User: The target is a halobacterial output domain-containing protein from Natronobacterium.

Target sequence: MGRHDHNGTPGDAVVRAEQHESESRLQTILRAVAIEKNVSVGELSSLYEQIDPEAMVELLDRAERRNVETTIEFTFEGRRVAVSQDGTVRIRRLT

Starting binder: EVRMRFKRNDDDPDLMIDLIREFLRAVRKESPEEREFLASAILPLIREADSDDIIIALRKPRGQ

Co-folded model of the target and the binder:
Amino acid sequence: MGRHDHNGTPGDAVVRAEQHESESRLQTILRAVAIEKNVSVGELSSLYEQIDPEAMVELLDRAERRNVETTIEFTFEGRRVAVSQDGTVRIRRLT
Amino acid sequence: EVRMRFKRNDDDPDLMIDLIREFLRAVRKESPEEREFLASAILPLIREADSDDIIIALRKPRGQ
């Protein structure tokens, strides 16, 4: 009687988001954080305080073009954000 | 603290320098000349490392 299947999706990340074809890398980051915090994107602080997003995008674009597995990880809005060259964004809490 | 993790590619040192250069630009506001110098100094250390996964960690101090 104790059949207890794993119904949740626990993992290291609280939220995972994949970049859509109609979306920039920056938009994916903001969307993922907004989802995790349950707010609109317009309520988020400036990403520029944490990292230069234009430089980060160019870095990840170069890594993707050359097929180099690359991840940038930084703190934003009280969360740890990890962005990979393939457009995956993972959000986890700081504690 | 901002971290970059990437797979080492000793066959393409120009790519590794480019990634390091862009990472420095994303996190720090050094001059282009200082970024080039730092990237050139970091690359040999990566080549002597014993790991295929390289982690570079930078802090963003904002002293006034």

Model: The structures here are modelled, so every effect on binding is a prediction rather than a measurement.

User: The first trial is F6W/L15A/F23A/A26V. On the target, binder F6 touches T70, L15 touches R66 and V68, F23 touches L59 and I72, and A26 touches I51, D52 and A55. How does this look for binding?

Model: Poor; predicted binding deteriorates. W6 and V26 reach more of the target, but A15 loses target V68, and A23 loses I72 and hardly reaches L59. The alanines probably strip away useful hydrophobic packing, though no edit is isolated.

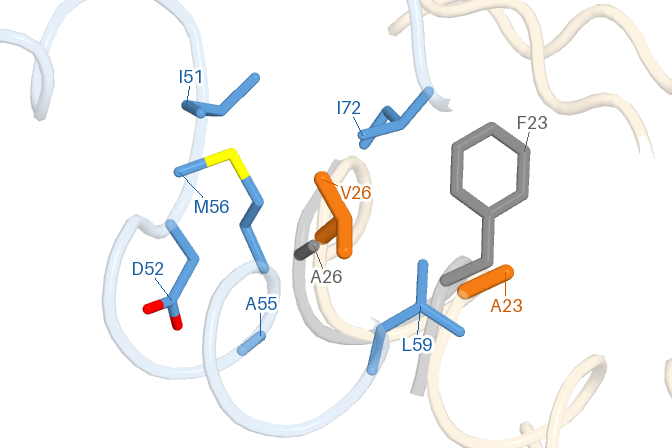
A26V and F23A near target I51, M56, L59 and I72, with old side chains gray, new ones orange and target residues blue. In every panel, a dashed line is a polar contact in that particular model; the description keeps to bonds found in a majority of the models.

User: Binder L19 rests against target L59 and A63. Would L19N make a stronger or weaker binder?

Model: Weaker, in the prediction. N19 only grazes target L59, V68 and T70, and binder F23 loses L59. A polar amide likely suits this largely nonpolar patch poorly.

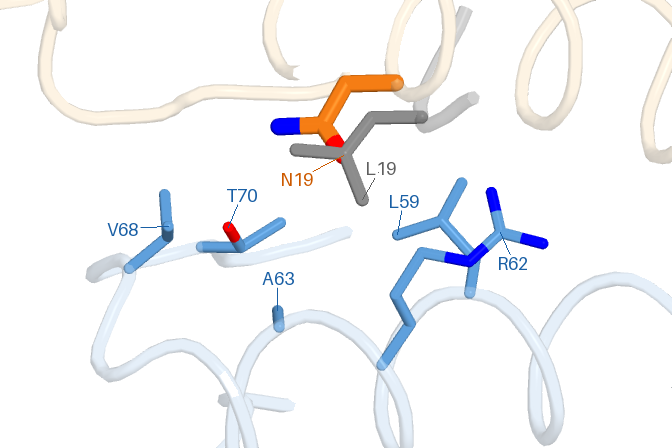
L19N beside target L59, A63, V68 and T70.

User: Should R3S/L19M be avoided? Besides changing L19, it replaces binder R3, which pairs its backbone with target E73 and sits near the like charge of R80.

Model: Yes, computed binding drops. S3 keeps the pairing and M19 adds target T70, but binder F23 comes off L59 and I72. That lost packing may be the cost, or serine may favor the strand less.

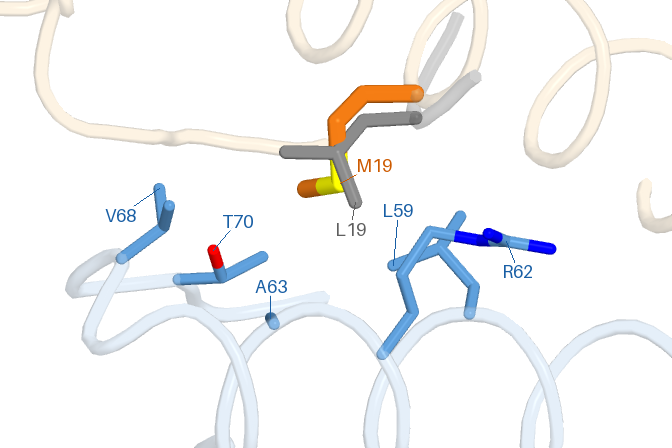
L19M among target L59, A63 and T70.

User: Binder V2 lies against target F74, and F6 against T70. In which direction does V2L/F6W push binding?

Model: Sharply downward, as modelled. L2 adds target I51 and W6 adds V68, yet binder M4 and F23 both lose I72, and L19 loses A63. Extra bulk on the strand may pry the central packing apart.

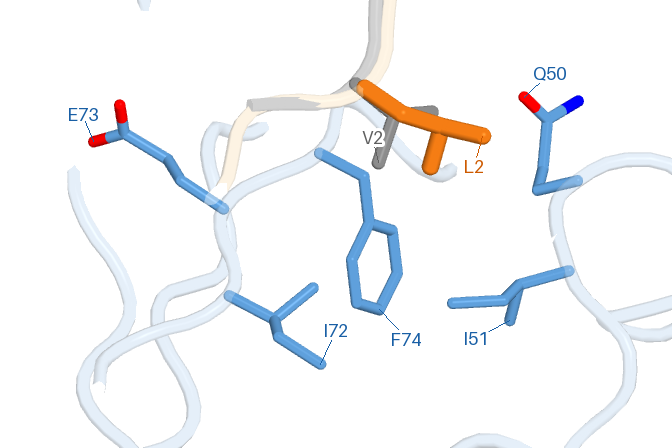
V2L near target I51 and F74.

User: Binder E1 hydrogen-bonds through a backbone contact with target R80. Is binding lower or higher after E1S?

Model: Neither; the prediction is essentially the same. S1 keeps that bond, so the acidic side chain seems dispensable. The starting binder remains the parent sequence.

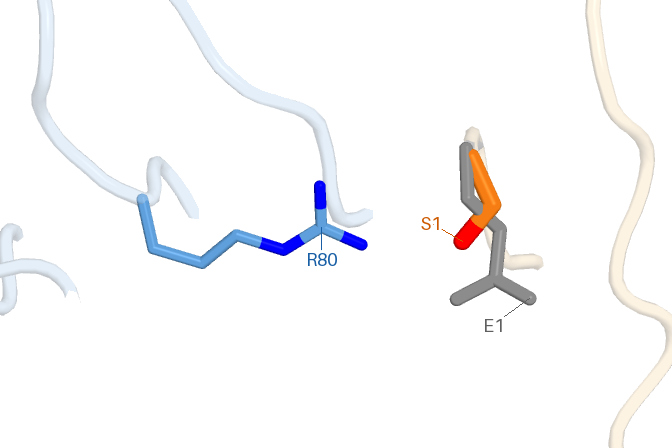
E1S next to target R80.

User: Imagine a version differing only by R3I/E22L/A26V/K60Y. Binder R3 pairs with target E73, E22 touches L59 and salt-bridges R62, A26 touches I51, D52 and A55, and K60 contacts E49 and Q50. How would its affinity compare?

Model: Its predicted affinity is higher, and it becomes the parent sequence. I3 keeps the pairing without a positive charge near target R80. L22 trades the salt bridge for packing on target E58 and L59, V26 adds M56, and Y60 touches Q50 and bonds to the T75 backbone. Binder R25 also gains a bridge to target E58, and R28 a bond to the Y48 backbone. Better nonpolar coverage and less repulsion are plausible reasons, but the credit is shared.

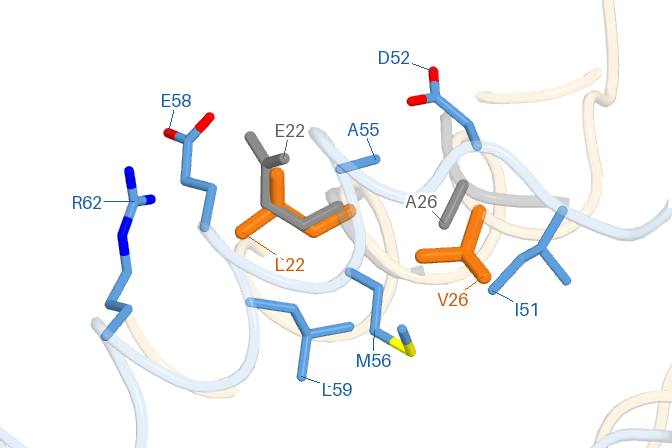
A26V and E22L along target I51, A55, M56, E58 and L59.

User: How does D12E/D18F/L19F/R25K look? Binder D12, D18 and R25 form salt bridges with target R66, R62 and E58 respectively, while L19 touches L59.

Model: Poor; modelled binding declines. E12 keeps its bridge and F19 spreads onto target R62, A63 and V68, but F18 merely leans on R62, and K25 loses E58. Giving up charge pairing may outweigh the added packing.

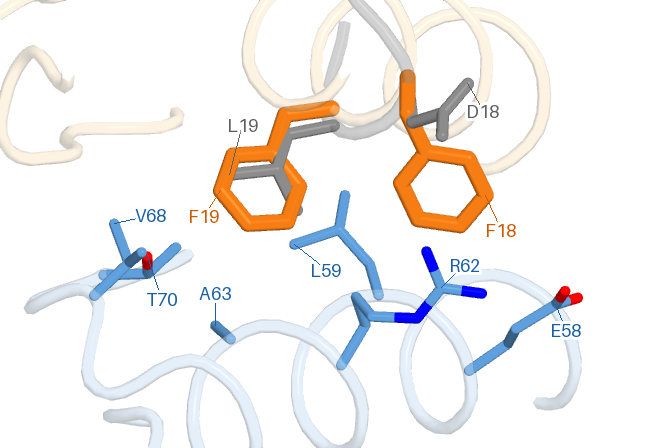
L19F and D18F around target L59, R62, A63 and V68.

User: Would F6Y/L19A/R25E/R28L be stronger or weaker? Binder F6 touches target T70, L19 touches L59, R25 contacts A55 and E58, and R28 bonds to the backbone of Y48 and I51.

Model: Much weaker, by prediction. Y6 shifts to target V68, A19 and E25 scarcely reach the target, and L28 has no lasting contact. Packing and hydrogen bonds go together, and E25 brings acid near target D52 and E58, so several causes are likely.

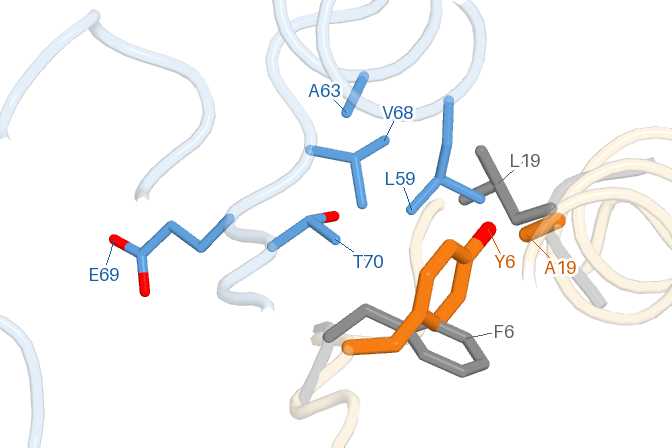
F6Y and L19A near target L59, V68 and T70.

User: Should E1L/F6L/L19W/Y60L be avoided? Binder E1 bonds to target R80, F6 touches T70, L19 touches L59, and Y60 contacts Q50 and T75.

Model: Not necessarily; it is predicted to be neutral, and the parent sequence stays. L1 keeps its bond, L6 moves to target V68, and W19 covers L59, R62, A63 and V68. L60 loses target T75, and binder D12 loses its bridge to R66. Gains and losses may cancel.

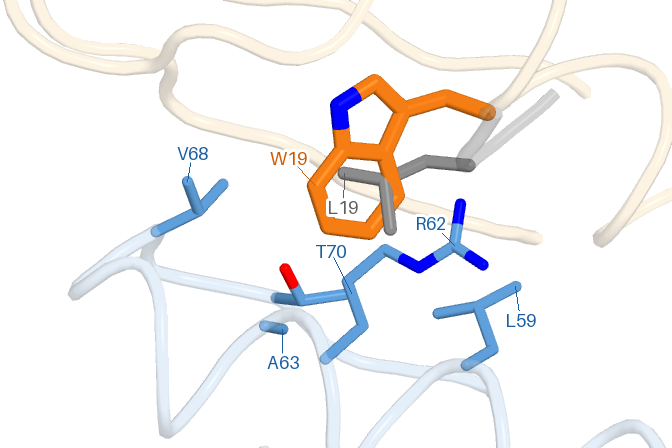
L19W against target L59, R62, A63 and V68.

User: Binder E1, I3 and K7 make backbone bonds with target R80, E73 and E69, and L22 touches E58 and L59. Where does E1H/I3F/K7Y/L22Y push binding?

Model: Downward, in the model. The backbone bonds survive, and Y22 adds target A55 and a hydrogen bond to R62, while binder R25 loses its bridge to E58. These contacts don't clearly explain the decline.

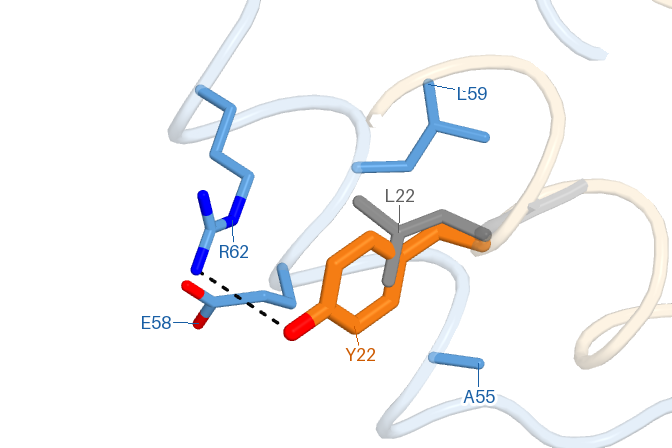
L22Y beside target A55, E58, L59 and R62.

User: Is binding lower or higher after M4F/D18E/R25K/I55V? Binder M4 sits on target L59, T70 and I72, D18 bridges to R62, R25 contacts A55 and E58, and binder I55 has no steady contact.

Model: Lower, as computed. F4 loses target I72, E18 keeps its bridge, K25 loses E58, and V55 stays off the interface. Thinner packing on I72 could contribute, but no single edit can be blamed.

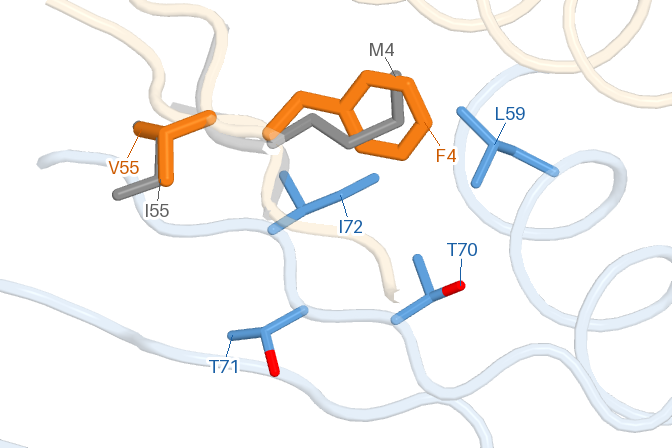
M4F and I55V, with target L59, T70 and I72.

User: Binder D10 is in a loop with no lasting target contact. How would affinity compare with only D10Q changed?

Model: It is predicted to be higher, and the edit joins the parent sequence. Q10 makes no steady contact either, though binder Y60 gains a bond to the target Q50 backbone. Removing a negative charge near an acidic target might help, but the contacts offer no direct explanation.

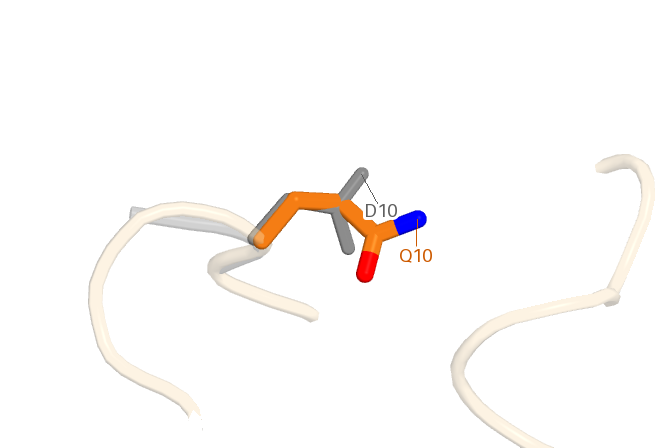
D10Q, with no target residue close enough to draw.

User: How does E1S/R47L look? Binder E1 bonds to target R80, and R47, in the second helix, is off the interface.

Model: Promising: predicted binding improves, and both edits are carried forward. S1 keeps its bond and L47 stays off the target. Binder L19 gains target V68, while R5 loses a bridge to E73. The earlier neutrality of E1S hints at an indirect effect of R47L, but that edit isn't tested alone.

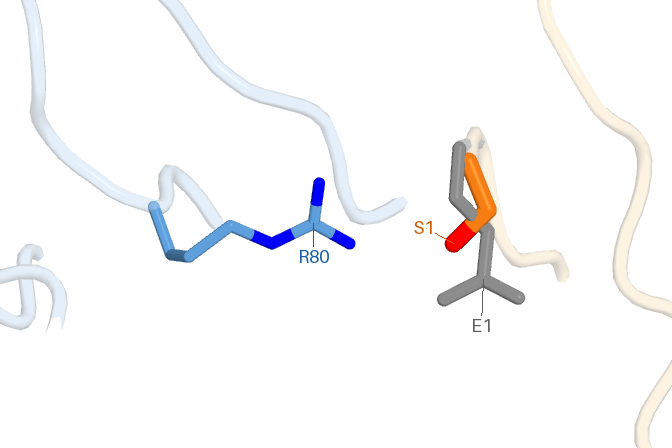
E1S beside target R80.

User: Binder R25 touches target A55 and salt-bridges E58. Is R25K alone stronger or weaker?

Model: Neither; the prediction is comparable, so R25 stays. K25 keeps target A55 but loses the bridge. That pair apparently adds little, so its loss is unlikely to explain the earlier declines by itself.

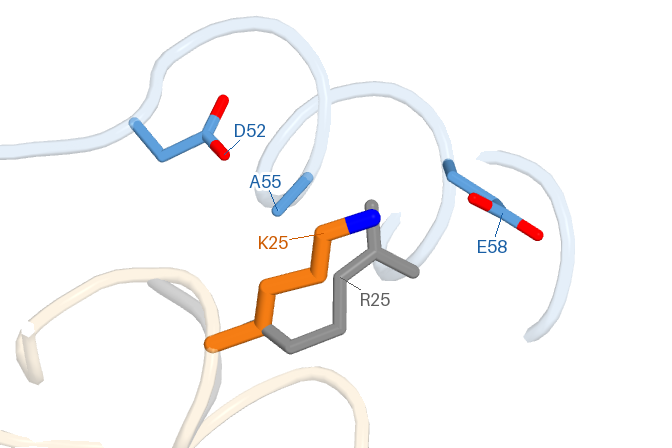
R25K near target D52, A55 and E58.

User: Should D11A be avoided? Binder D11 is a loop residue without steady target contact.

Model: Not necessarily; it is neutral in the model and isn't kept. A11 touches target V68, as do binder F6 and Q10, while L19 lets go of it. The packing seems simply redistributed.

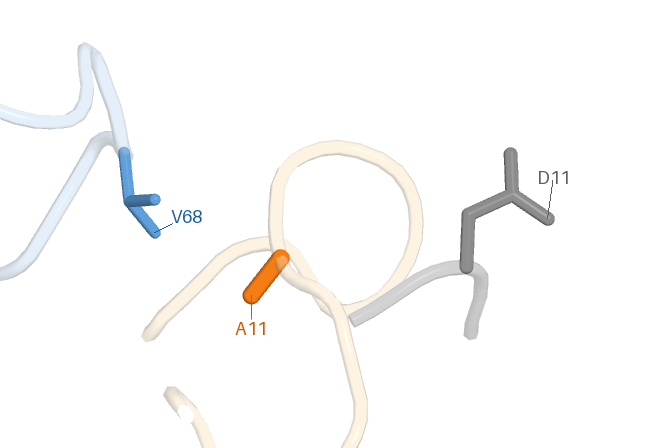
D11A near target V68, with the old binder laid onto the new pose.

User: Which way does M4F/R25K push binding? Binder M4 touches target L59, T70 and I72, and R25 contacts A55 and E58.

Model: Nowhere; predicted binding stays put, as does the parent sequence. F4 holds the same partners, now including target I72, while K25 loses E58 and binder L19 loses L59. The ring seems to fit without adding anything.

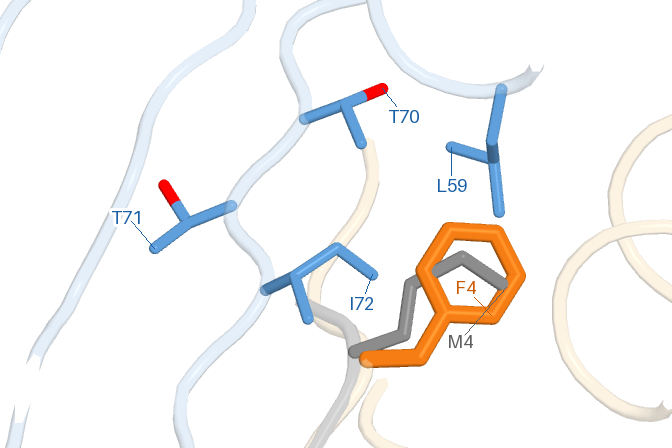
M4F against target L59, T70 and I72.

User: Is binding lower or higher after M4F/D11A, replacing that same binder methionine and the noncontacting D11?

Model: Essentially the same, as computed, so neither is kept. F4 retains methionine's partners, A11 makes no steady contact this time, and binder L19 again loses target L59. Phenylalanine may just take over space from its neighbor.

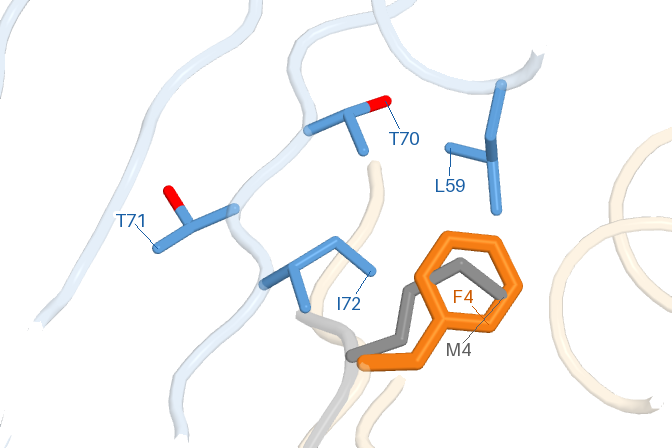
M4F with target L59, T70, T71 and I72.

User: Imagine L19F/L22F/F23E/R28K. On the target, binder L19 touches L59 and V68, L22 touches E58, L59 and R62, F23 touches L59 and I72, and R28 contacts Y48, I51 and D52. How would affinity compare?

Model: It is expected to be far lower. F19 adds target A63 and T70, and F22 shifts onto I51, A55, M56 and I72, but E23 and K28 lose steady contact. Binder V2 also leaves target F74. A charge at a hydrophobic anchor is a likely culprit, though it isn't isolated.

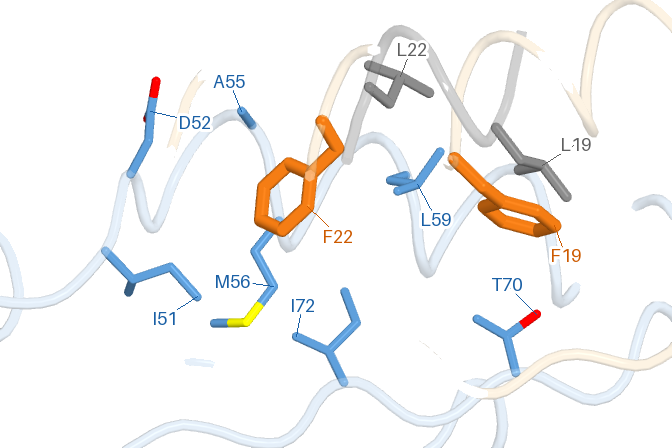
L22F and L19F across target I51, M56, L59, T70 and I72.

User: How does R25K/P61R look? Binder R25 contacts target A55 and E58, while P61 has no steady partner.

Model: Unremarkable, with predicted binding unchanged. K25 again loses the bridge and R61 finds no partner, suggesting both positions tolerate these swaps. The parent sequence stands.

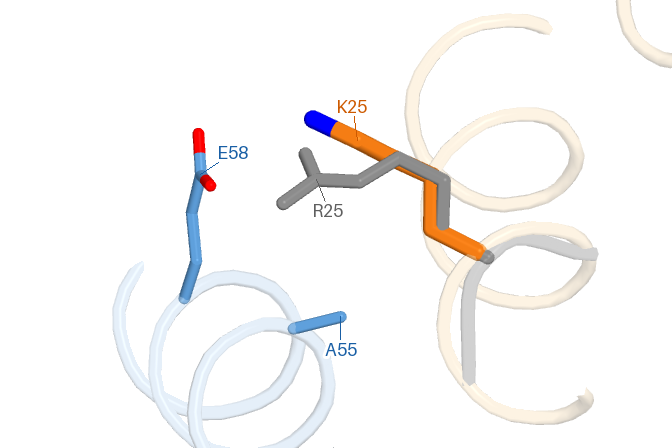
R25K beside target A55 and E58.

User: Which design is best overall, and what does this target want?

Model: The best carries E1S/R3I/D10Q/E22L/A26V/R47L/K60Y. It is predicted to bind far better than the starting binder, with a confidently modelled interface.

Final sequence: SVIMRFKRNQDDPDLMIDLIRLFLRVVRKESPEEREFLASAILPLILEADSDDIIIALRYPRGQ

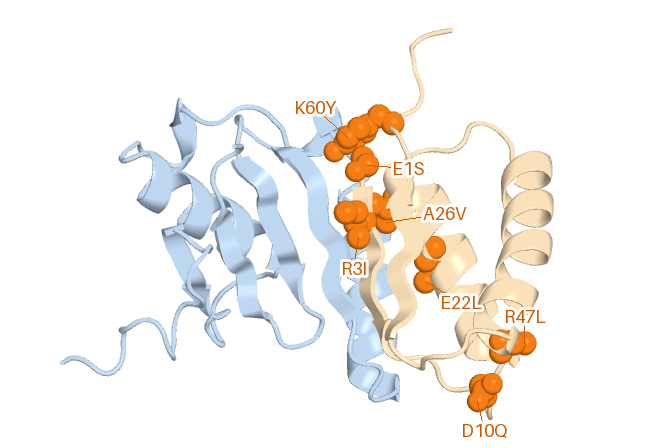
The final complex, with the target pale blue, the binder pale orange and side chains that differ from the start as orange spheres.

The predictions favor a strand whose backbone, at binder positions 3, 5 and 7, pairs with target E73, T71 and E69, beside a hydrophobic core. Binder V2 covers target F74, F6 covers T70, and methionine or phenylalanine at position 4 covers L59, T70 and I72. From the helix, nonpolar L19, L22 and F23 surround target L59, while V26 meets I51, A55 and M56. At the rim, the best design keeps acidic D12 and D18 opposite target R66 and R62, and R28 against the Y48 backbone. Binder position 25 accepts arginine or lysine.

The predictions disfavor asparagine at binder position 19. With less certainty, since these edits come in groups, they also disfavor alanine at 19 or 23, acid at 23 or 25, larger rings at 6, and replacing R28. Extra bulk appears to be no gain in itself, especially when it loosens the packing on target L59 and I72.